The binder in this study covers a mostly helical face of a bacterial IrrE N-terminal-like domain-containing protein. Aliphatic and aromatic side chains line that face, with charged residues around them and a loop along one side. The starting design is an 88-residue minibinder with three helices. All structures and binding effects described here come from computation, and none has been measured.

Target sequence: MKNHEIKFSRALNFVKQNFPKVSLVEDFKHQEQKGTYNPLTHQITLNEKFSHMILHELGHHITVSLIKIAGNPFKEYAKNEVLAELTAYLLMKSFDEHINYNFAYSNCWSNQITETFKLEEFITDFKAITHYLEKFTKKEVKHQWDVKQPQLNH

Starting binder sequence: MSDAEKIILIKEKLRKLIKEDGDLSDRDREFIEKLAELSVKMEKLAEEYKEKEENGEEIDEELEEEINEVGNEFFDEVAEYWLEVIND

Predicted starting complex, target first:
Amino acid sequence: MKNHEIKFSRALNFVKQNFPKVSLVEDFKHQEQKGTYNPLTHQITLNEKFSHMILHELGHHITVSLIKIAGNPFKEYAKNEVLAELTAYLLMKSFDEHINYNFAYSNCWSNQITETFKLEEFITDFKAITHYLEKFTKKEVKHQWDVKQPQLNH
Amino acid sequence: MSDAEKIILIKEKLRKLIKEDGDLSDRDREFIEKLAELSVKMEKLAEEYKEKEENGEEIDEELEEEINEVGNEFFDEVAEYWLEVIND
């Protein structure tokens, strides 16, 4: 099994164990499509076996539906993507995993980080996200992340 | 406004935002300094990207690589700060 598929399985298990309202749908036939999150149904569609994809979409679930800091999806798309990616990055870092995010294909940094008044919003959102994520940094939760589900003993 | 002046203004803003009460630790000050420096770098790169995009110019590989490097360094700093703060 490829290393990234092992990490995908751990992320999948983490979501299943900790976010029971999320439904996960695998659609690997459409690999050219990106993962999605539906805020009305709480469905995450997974098109590739990468942990980053799951956690990014989970980031949307957390920031849109749980702590509700995300902006209007039609007017503030860039902000919402930064919030989802920040959430994913923090989770992956807390599980001792690292990714290189492709910021060159996202121009939301100029609108979210660099303007003075948006800096206040970013720090506020950062604090809200980290406060929510604190429960997942405890040793017991990290242990669940590192352990595969037991196979049936027969 | 010069980059140094921008960094100073951003640091002042961050100090107020990071802790409403209490003194800043050495780690807090380090985080604020680094984040302010990265924010100015990101602003300059974002402006260059926007200018090229608006002019219909292709984004060259060097600009792409620099944006990715600075952006990932920014997210790494934020994540490291969080992990160190919550583990203390």

Each round alters the parent sequence, meaning the best design so far, and is judged against it.

## Round 1: F75Q

Phe75, in the binder's third helix, lies against the target's Glu85, Leu86, Tyr89, Phe103 and Trp109. With glutamine in its place, predicted affinity is lower, and the starting design remains the parent. The variant cannot be placed on the target with confidence. A polar amide is probably a poor substitute for a ring in such aromatic surroundings.

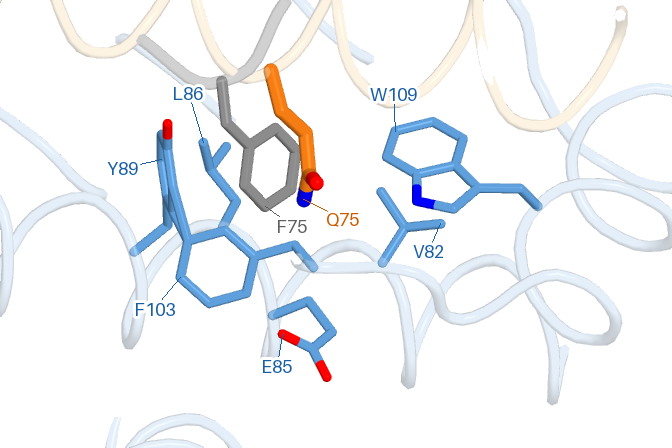
F75Q near the target's Leu86, Tyr89, Phe103 and Trp109, with the old side chain gray, the new one orange and target residues blue. Dashes in these pictures mark polar contacts in a single prediction; some don't hold up in repeat predictions, and the text doesn't count them.

## Round 2: E43K

This change reverses the charge of Glu43, a second-helix binder residue that rests on the target's Thr114. Predicted affinity rises, and E43K enters the parent sequence.

Lys43 makes no lasting contact with the target. Elsewhere, binder Asn72 gains a hydrogen bond to target Asn100, while binder Tyr49 leaves target Asn107. These shifts do not clearly explain the gain, though removing a negative charge near the target's Glu115 may ease repulsion.

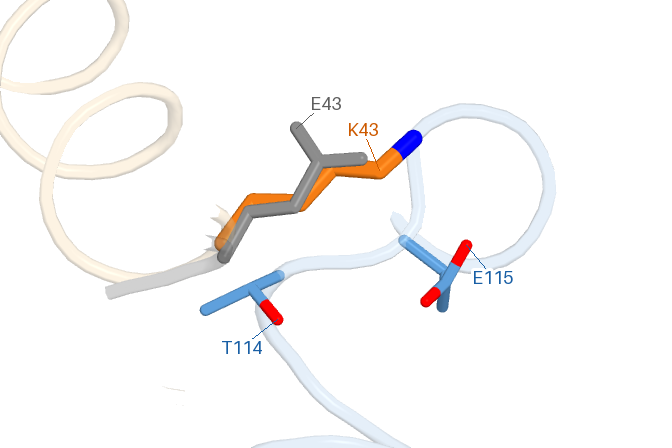
E43K beside the target's Thr114 and Glu115.

## Round 3: I86H

Near the end of the binder's third helix, Ile86 contacts the target's Glu134 and Thr137. Histidine here gives lower predicted affinity and is dropped. It only grazes Glu134, and binder Asn72 loses its hydrogen bond to target Asn100. The flat, polar ring may fit this edge less well than an aliphatic chain.

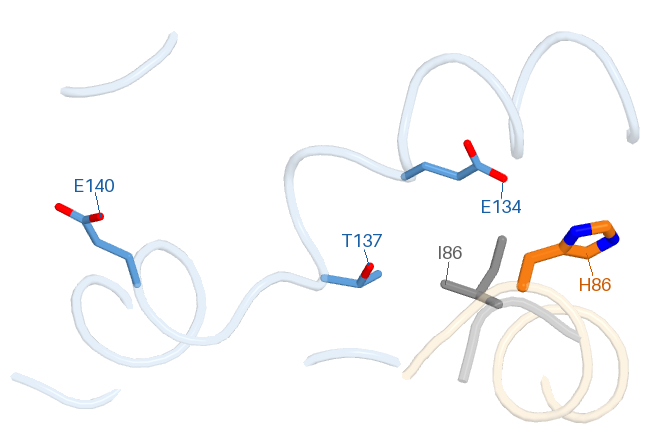
I86H with the target's Glu134, Thr137 and Glu140.

## Round 4: I10E, F31V and I86R

In the binder's first helix, Ile10 brushes the target's Leu119. Phe31, in the second, has no persistent target contact, and Ile86 again starts against the target's Glu134 and Thr137. Together the changes make predicted affinity much lower, and none is kept.

No reliable pose emerges. Glu10 could put a charge beside a hydrophobic surface, Val31 could leave a gap within the binder, and Arg86 could fit poorly, but their effects cannot be separated.

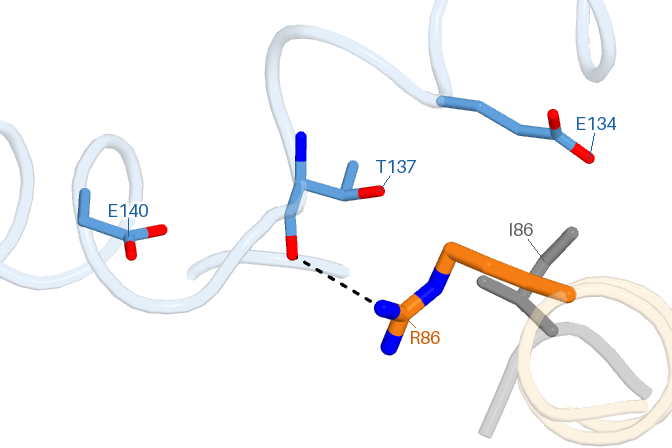
I86R with the target's Glu134, Thr137 and Glu140.

## Round 5: F74Y

Tyrosine adds a hydroxyl to Phe74, a third-helix binder residue seated on the target's Phe122. The result is lower predicted affinity, so phenylalanine stays. Tyr74 makes only glancing contact with the target's Leu119 and Phe122, and binder Leu14 also comes away from Leu119. The hydroxyl likely disturbs a nonpolar patch that offers it no good partner.

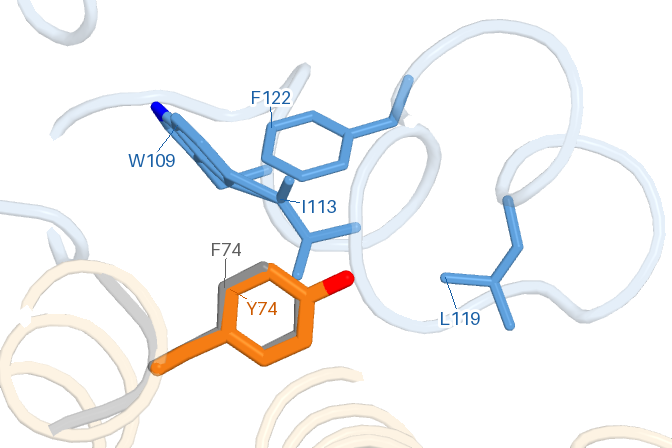
F74Y among the target's Trp109, Ile113, Leu119 and Phe122.

## Round 6: A79I

Ala79 faces the target's Lys93 from the binder's third helix. When it grows to isoleucine, predicted affinity falls, and the parent is unchanged.

Ile79 reaches the target's Tyr89 and Leu90 as well as Lys93. However, binder Leu83 loses Lys93, and binder Asn72 loses its hydrogen bond to target Asn100. The branched side chain may wedge the helix away from its best position, a reminder that extra contacts need not mean a better fit.

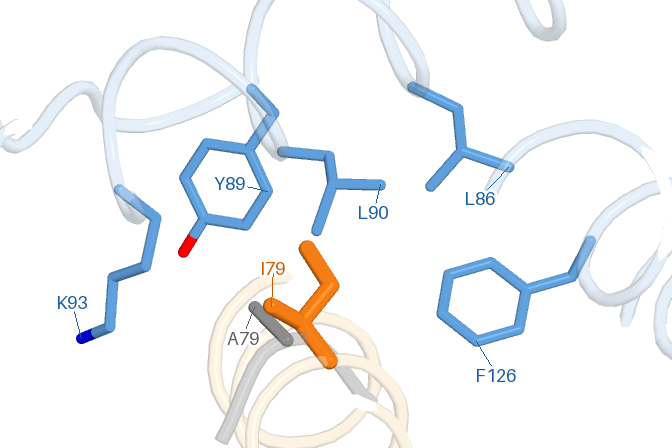
A79I near the target's Tyr89, Leu90 and Lys93.

## Round 7: V78L

The neighboring binder residue, Val78, sits against the target's Phe122 and Phe126. Leucine brings higher predicted affinity, and V78L joins E43K in the parent sequence.

Leu78 touches the same rings. Binder Ala79 now reaches target Tyr89, while binder Trp82 gives up Phe126. Leucine's extra carbon probably fills the hydrophobic space more completely, and leucine also tends to favor a helix more than valine does.

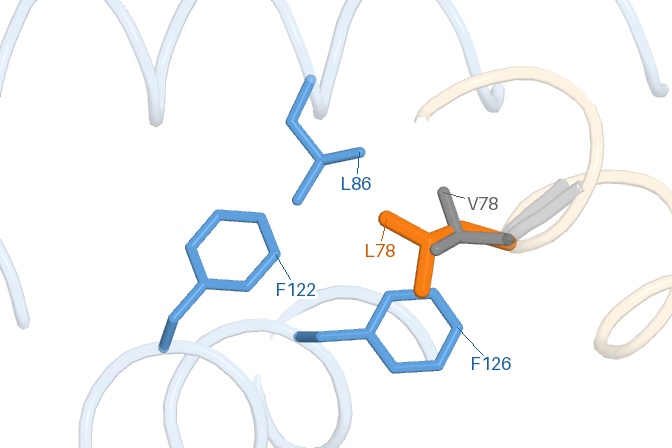
V78L beside the target's Leu86, Phe122 and Phe126.

## Round 8: W82I

One helical turn along, the binder's Trp82 spreads across the target's Leu90, Ser94, Thr130, Leu133 and Thr137. Predicted affinity is far lower with isoleucine, and tryptophan is retained.

Ile82 reaches only the target's Phe126 and Thr130, and the distant salt bridge between binder Lys13 and target Glu120 disappears. Although still hydrophobic, isoleucine seems too small to bridge the two target helices that the indole ring spans.

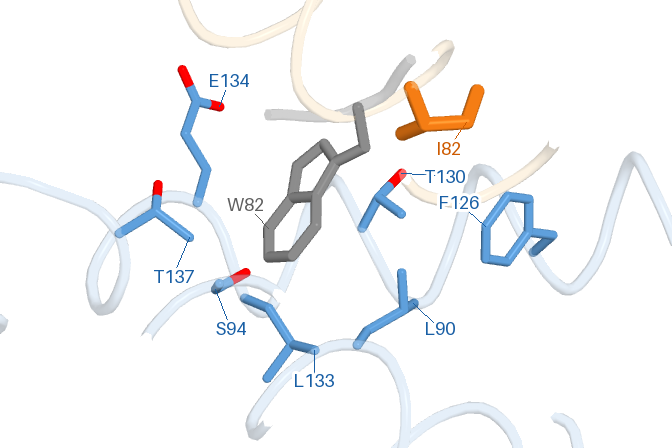
W82I with the target's Leu90, Ser94, Phe126, Thr130, Leu133 and Thr137.

## Round 9: L78K

The binder's Leu78, resting on the target's Phe122 and Phe126, becomes lysine. Predicted affinity drops sharply, so leucine stays. The modelled complex is too uncertain to yield contacts. Both valine and leucine are accommodated here, which suggests that the difficulty lies in burying a charge against aromatic rings.

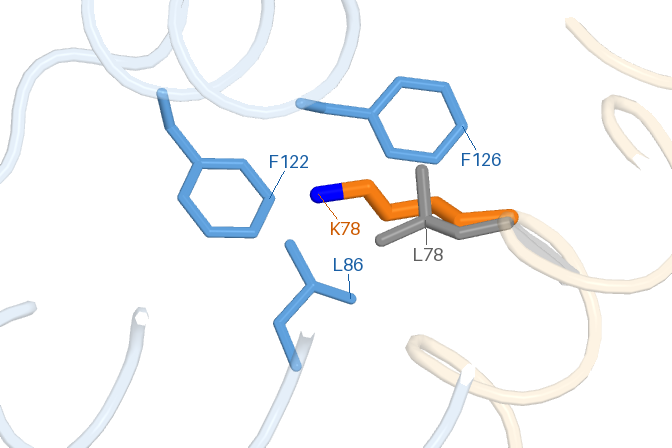
L78K laid onto the earlier design's pose, with the target's Leu86, Phe122 and Phe126.

## Round 10: L83F

Leu83, in the binder's third helix, leans on the target's Lys93 and Ser94. Swapping it for phenylalanine lowers predicted affinity, and the change is discarded.

Phe83 finds no stable contact, and binder Trp82 loses Ser94, although binder Asp76 gains a hydrogen bond to target Tyr89. The rigid ring may be unable to settle along the lysine's carbon chain as leucine does.

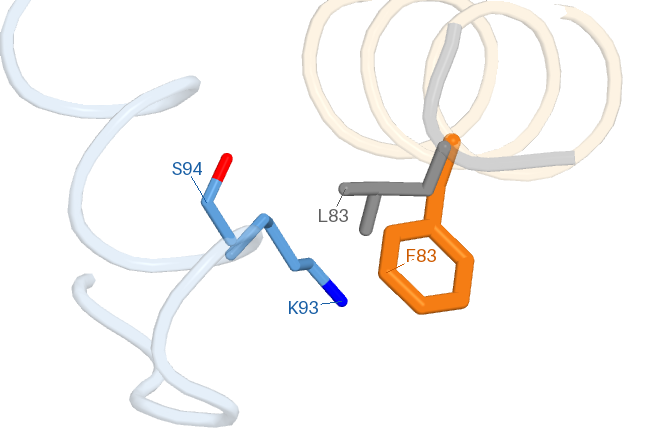
L83F next to the target's Lys93 and Ser94.

## Round 11: Y49H

From the binder's second helix, Tyr49 hydrogen-bonds to the backbone of the target's Ala104 and touches its Asn107 and Ser110. Histidine leaves predicted affinity about the same, and the parent keeps tyrosine.

His49 merely skims Asn107. Binder Lys13 also loses its salt bridge to target Glu120, while binder Ile86 picks up target Phe126. The lost polar contacts may be worth little, perhaps because water can replace them.

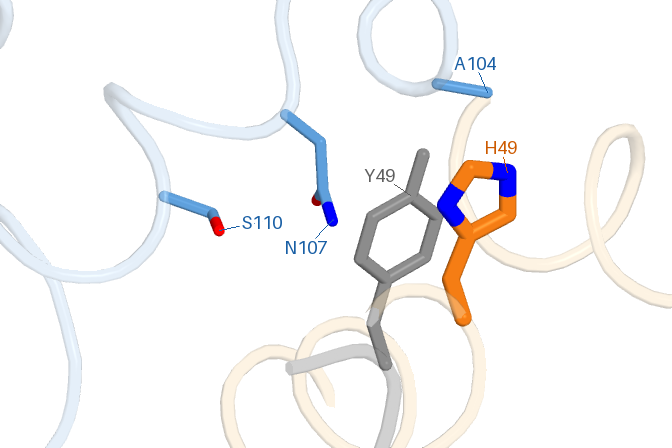
Y49H with the target's Ala104, Asn107 and Ser110.

## Round 12: F75V

Valine now replaces the binder's Phe75, which contacts the target's Glu85, Leu86, Tyr89, Phe103 and Trp109. Predicted affinity comes out lower, and the parent stands.

Val75 keeps only Tyr89 and Trp109. The binder's Glu64, Ile67 and Asn68 all lose contact with target Ala104, including a backbone hydrogen bond made by Asn68. Taken with the glutamine result, this suggests that the site needs size and shape as well as nonpolar character.

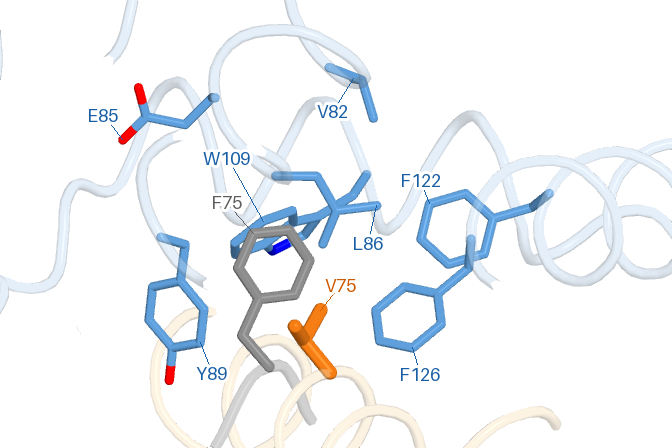
F75V near the target's Glu85, Leu86, Tyr89 and Trp109.

## Round 13: L14F

Leu14, in the binder's first helix, meets the target's Leu119 and Ile123. The phenylalanine variant has lower predicted affinity and is set aside. Phe14 touches the same residues, so the contacts leave the decline unexplained. The larger ring might crowd the interface or the binder's own core.

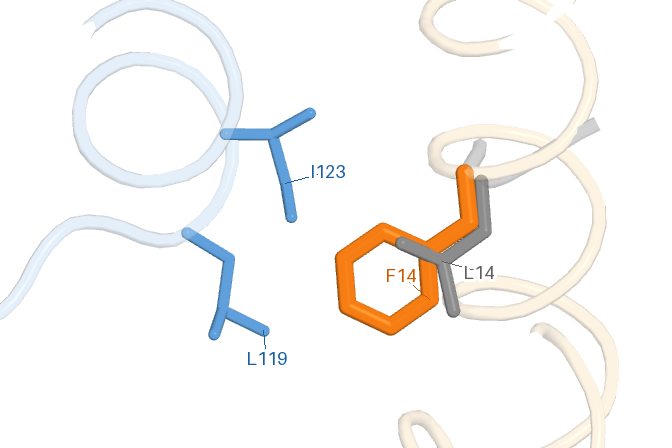
L14F against the target's Leu119 and Ile123.

## Round 14: K50N

The binder's second helix presents Lys50, which lies against the target's Glu115 and forms a salt bridge with it. With asparagine, predicted affinity is essentially unchanged, and lysine remains in the parent. Asn50 loses the bridge and just brushes target Asn107. The charge pair probably gains little over what each partner gets from water.

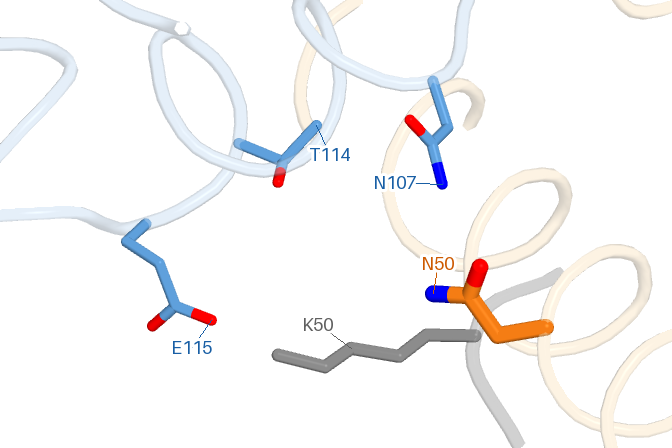
K50N with the target's Asn107, Thr114 and Glu115.

## Round 15: I10L, L17I and I86M

In the binder's first helix, Ile10 lightly touches the target's Leu119, while Leu17 contacts its Glu120 and Ile123 and makes a backbone hydrogen bond to its Lys127. In the third helix, Ile86 by now only grazes target Thr137. Predicted affinity is higher for the combination, and all three changes pass into the parent sequence.

Leu10 settles onto Leu119, Ile17 preserves the earlier contacts, and Met86 reaches the target's Phe126 and Lys127. The binder's Ser39 and Phe74 also gain Leu119, and its Leu35 gains Ile123. Closer packing along this target helix is a plausible cause, though no single change can be credited.

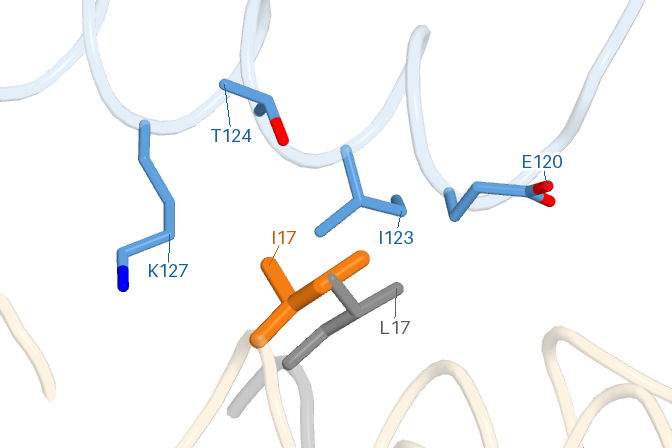
L17I with the target's Glu120, Ile123, Thr124 and Lys127.

## Round 16: I18Y, N72H and F75M

Ile18, in the binder's first helix, makes faint contact with the target's Ile123 and Lys127. In the third helix, Asn72 hydrogen-bonds to target Asn100 and the Tyr101 backbone and touches Phe103, while Phe75 contacts target Glu85, Leu86, Tyr89 and Phe103. This set yields lower predicted affinity and is not carried forward.

Tyr18 lies on Lys127 and makes a backbone hydrogen bond to it, while binder Ile17 loses its own. His72 trades the Asn100 bond for one to the backbone of target Ile99 and reaches Tyr89. Met75 exchanges Glu85 for Trp109. The salt bridge from binder Lys13 to target Glu120 also goes. Contacts remain plentiful, and they do not reveal which change is responsible.

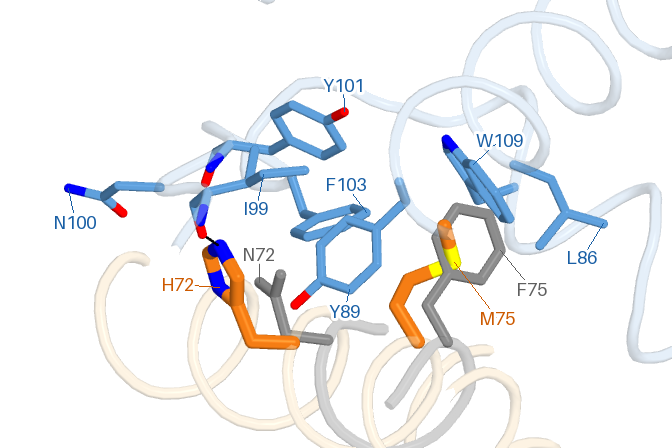
N72H and F75M with the target's Leu86, Tyr89, Ile99, Asn100, Tyr101, Phe103 and Trp109.

## Round 17: I18Y

Here the binder's Ile18, loosely touching the target's Ile123 and Lys127, becomes tyrosine on its own. Predicted affinity is lower, so isoleucine stays.

Tyr18 rests on Lys127, but binder Ile17 loses its backbone hydrogen bond to that residue, and binder Met86 loses contact with it too. The ring appears to displace useful interactions. It may therefore have contributed to the previous round's decline, though that does not clear the other two changes.

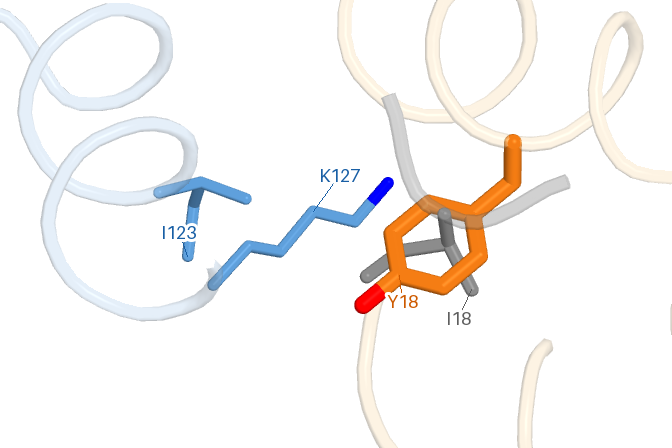
I18Y beside the target's Ile123 and Lys127.

## Round 18: Y81N

Tyr81 belongs to the binder's third helix and has no consistent contact with the target. Replacing it with asparagine makes predicted affinity much lower, and the change is rejected.

Asn81 does not engage the target either. Binder Met86 moves from the target's Phe126 and Lys127 to its Thr137, and binder Leu35 loses target Ile123. Tyrosine may brace the binder's helices from within, and asparagine is also a weak helix former, so the effect is probably indirect.

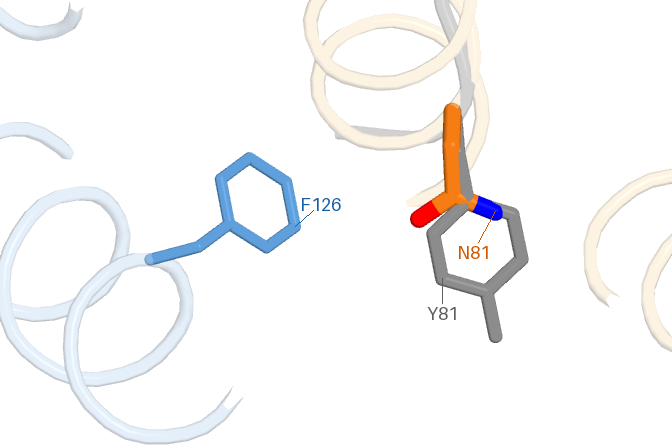
Y81N with the target's Phe126.

## What the target wants from a binder

The best design is the parent from round 15, carrying I10L, L17I, E43K, V78L and I86M. Its predicted affinity is much higher than that of the starting design, and its interface is modelled with confidence.

Final binder sequence: MSDAEKIILLKEKLRKIIKEDGDLSDRDREFIEKLAELSVKMKKLAEEYKEKEENGEEIDEELEEEINEVGNEFFDELAEYWLEVMND

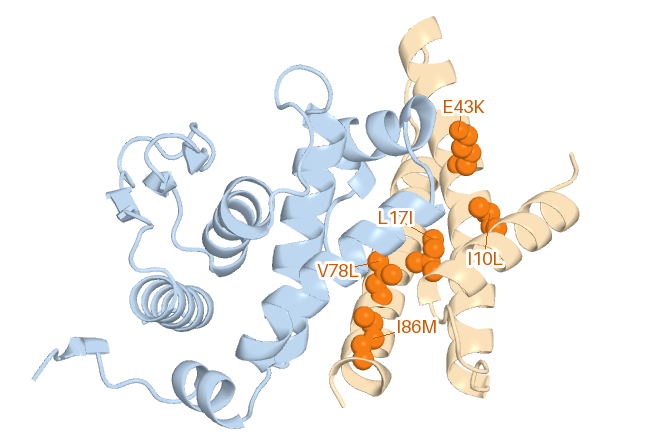
The final complex, with the target pale blue, the binder pale orange and side chains that differ from the start shown as orange spheres.

The predictions favor a closely fitted hydrophobic face on the binder's third helix. Phe75 fills the aromatic site around the target's Tyr89 and Phe103, Phe74 and Leu78 cover its Phe122, and Trp82 stretches from its Leu90 to Thr137. Binder position 79 does better small, and position 83 prefers leucine to an aromatic ring. The binder's Asn68 and Asn72 supply hydrogen bonds to the target loop from Asn100 to Phe103, although neither is tested alone.

Along the target's Leu119 to Lys127, the models favor aliphatic side chains at binder positions 10, 14, 17 and 18, with methionine at 86, bearing in mind that the gains at 10, 17 and 86 come as a group. Lysine is preferred to glutamate at binder position 43, and Tyr81 is worth preserving despite its lack of target contact. Binder positions 49 and 50 appear more tolerant.

The predictions argue against placing polar or charged groups in the hydrophobic center, shrinking the binder's Phe75 or Trp82, and adding bulk at its positions 14, 18, 79 and 83.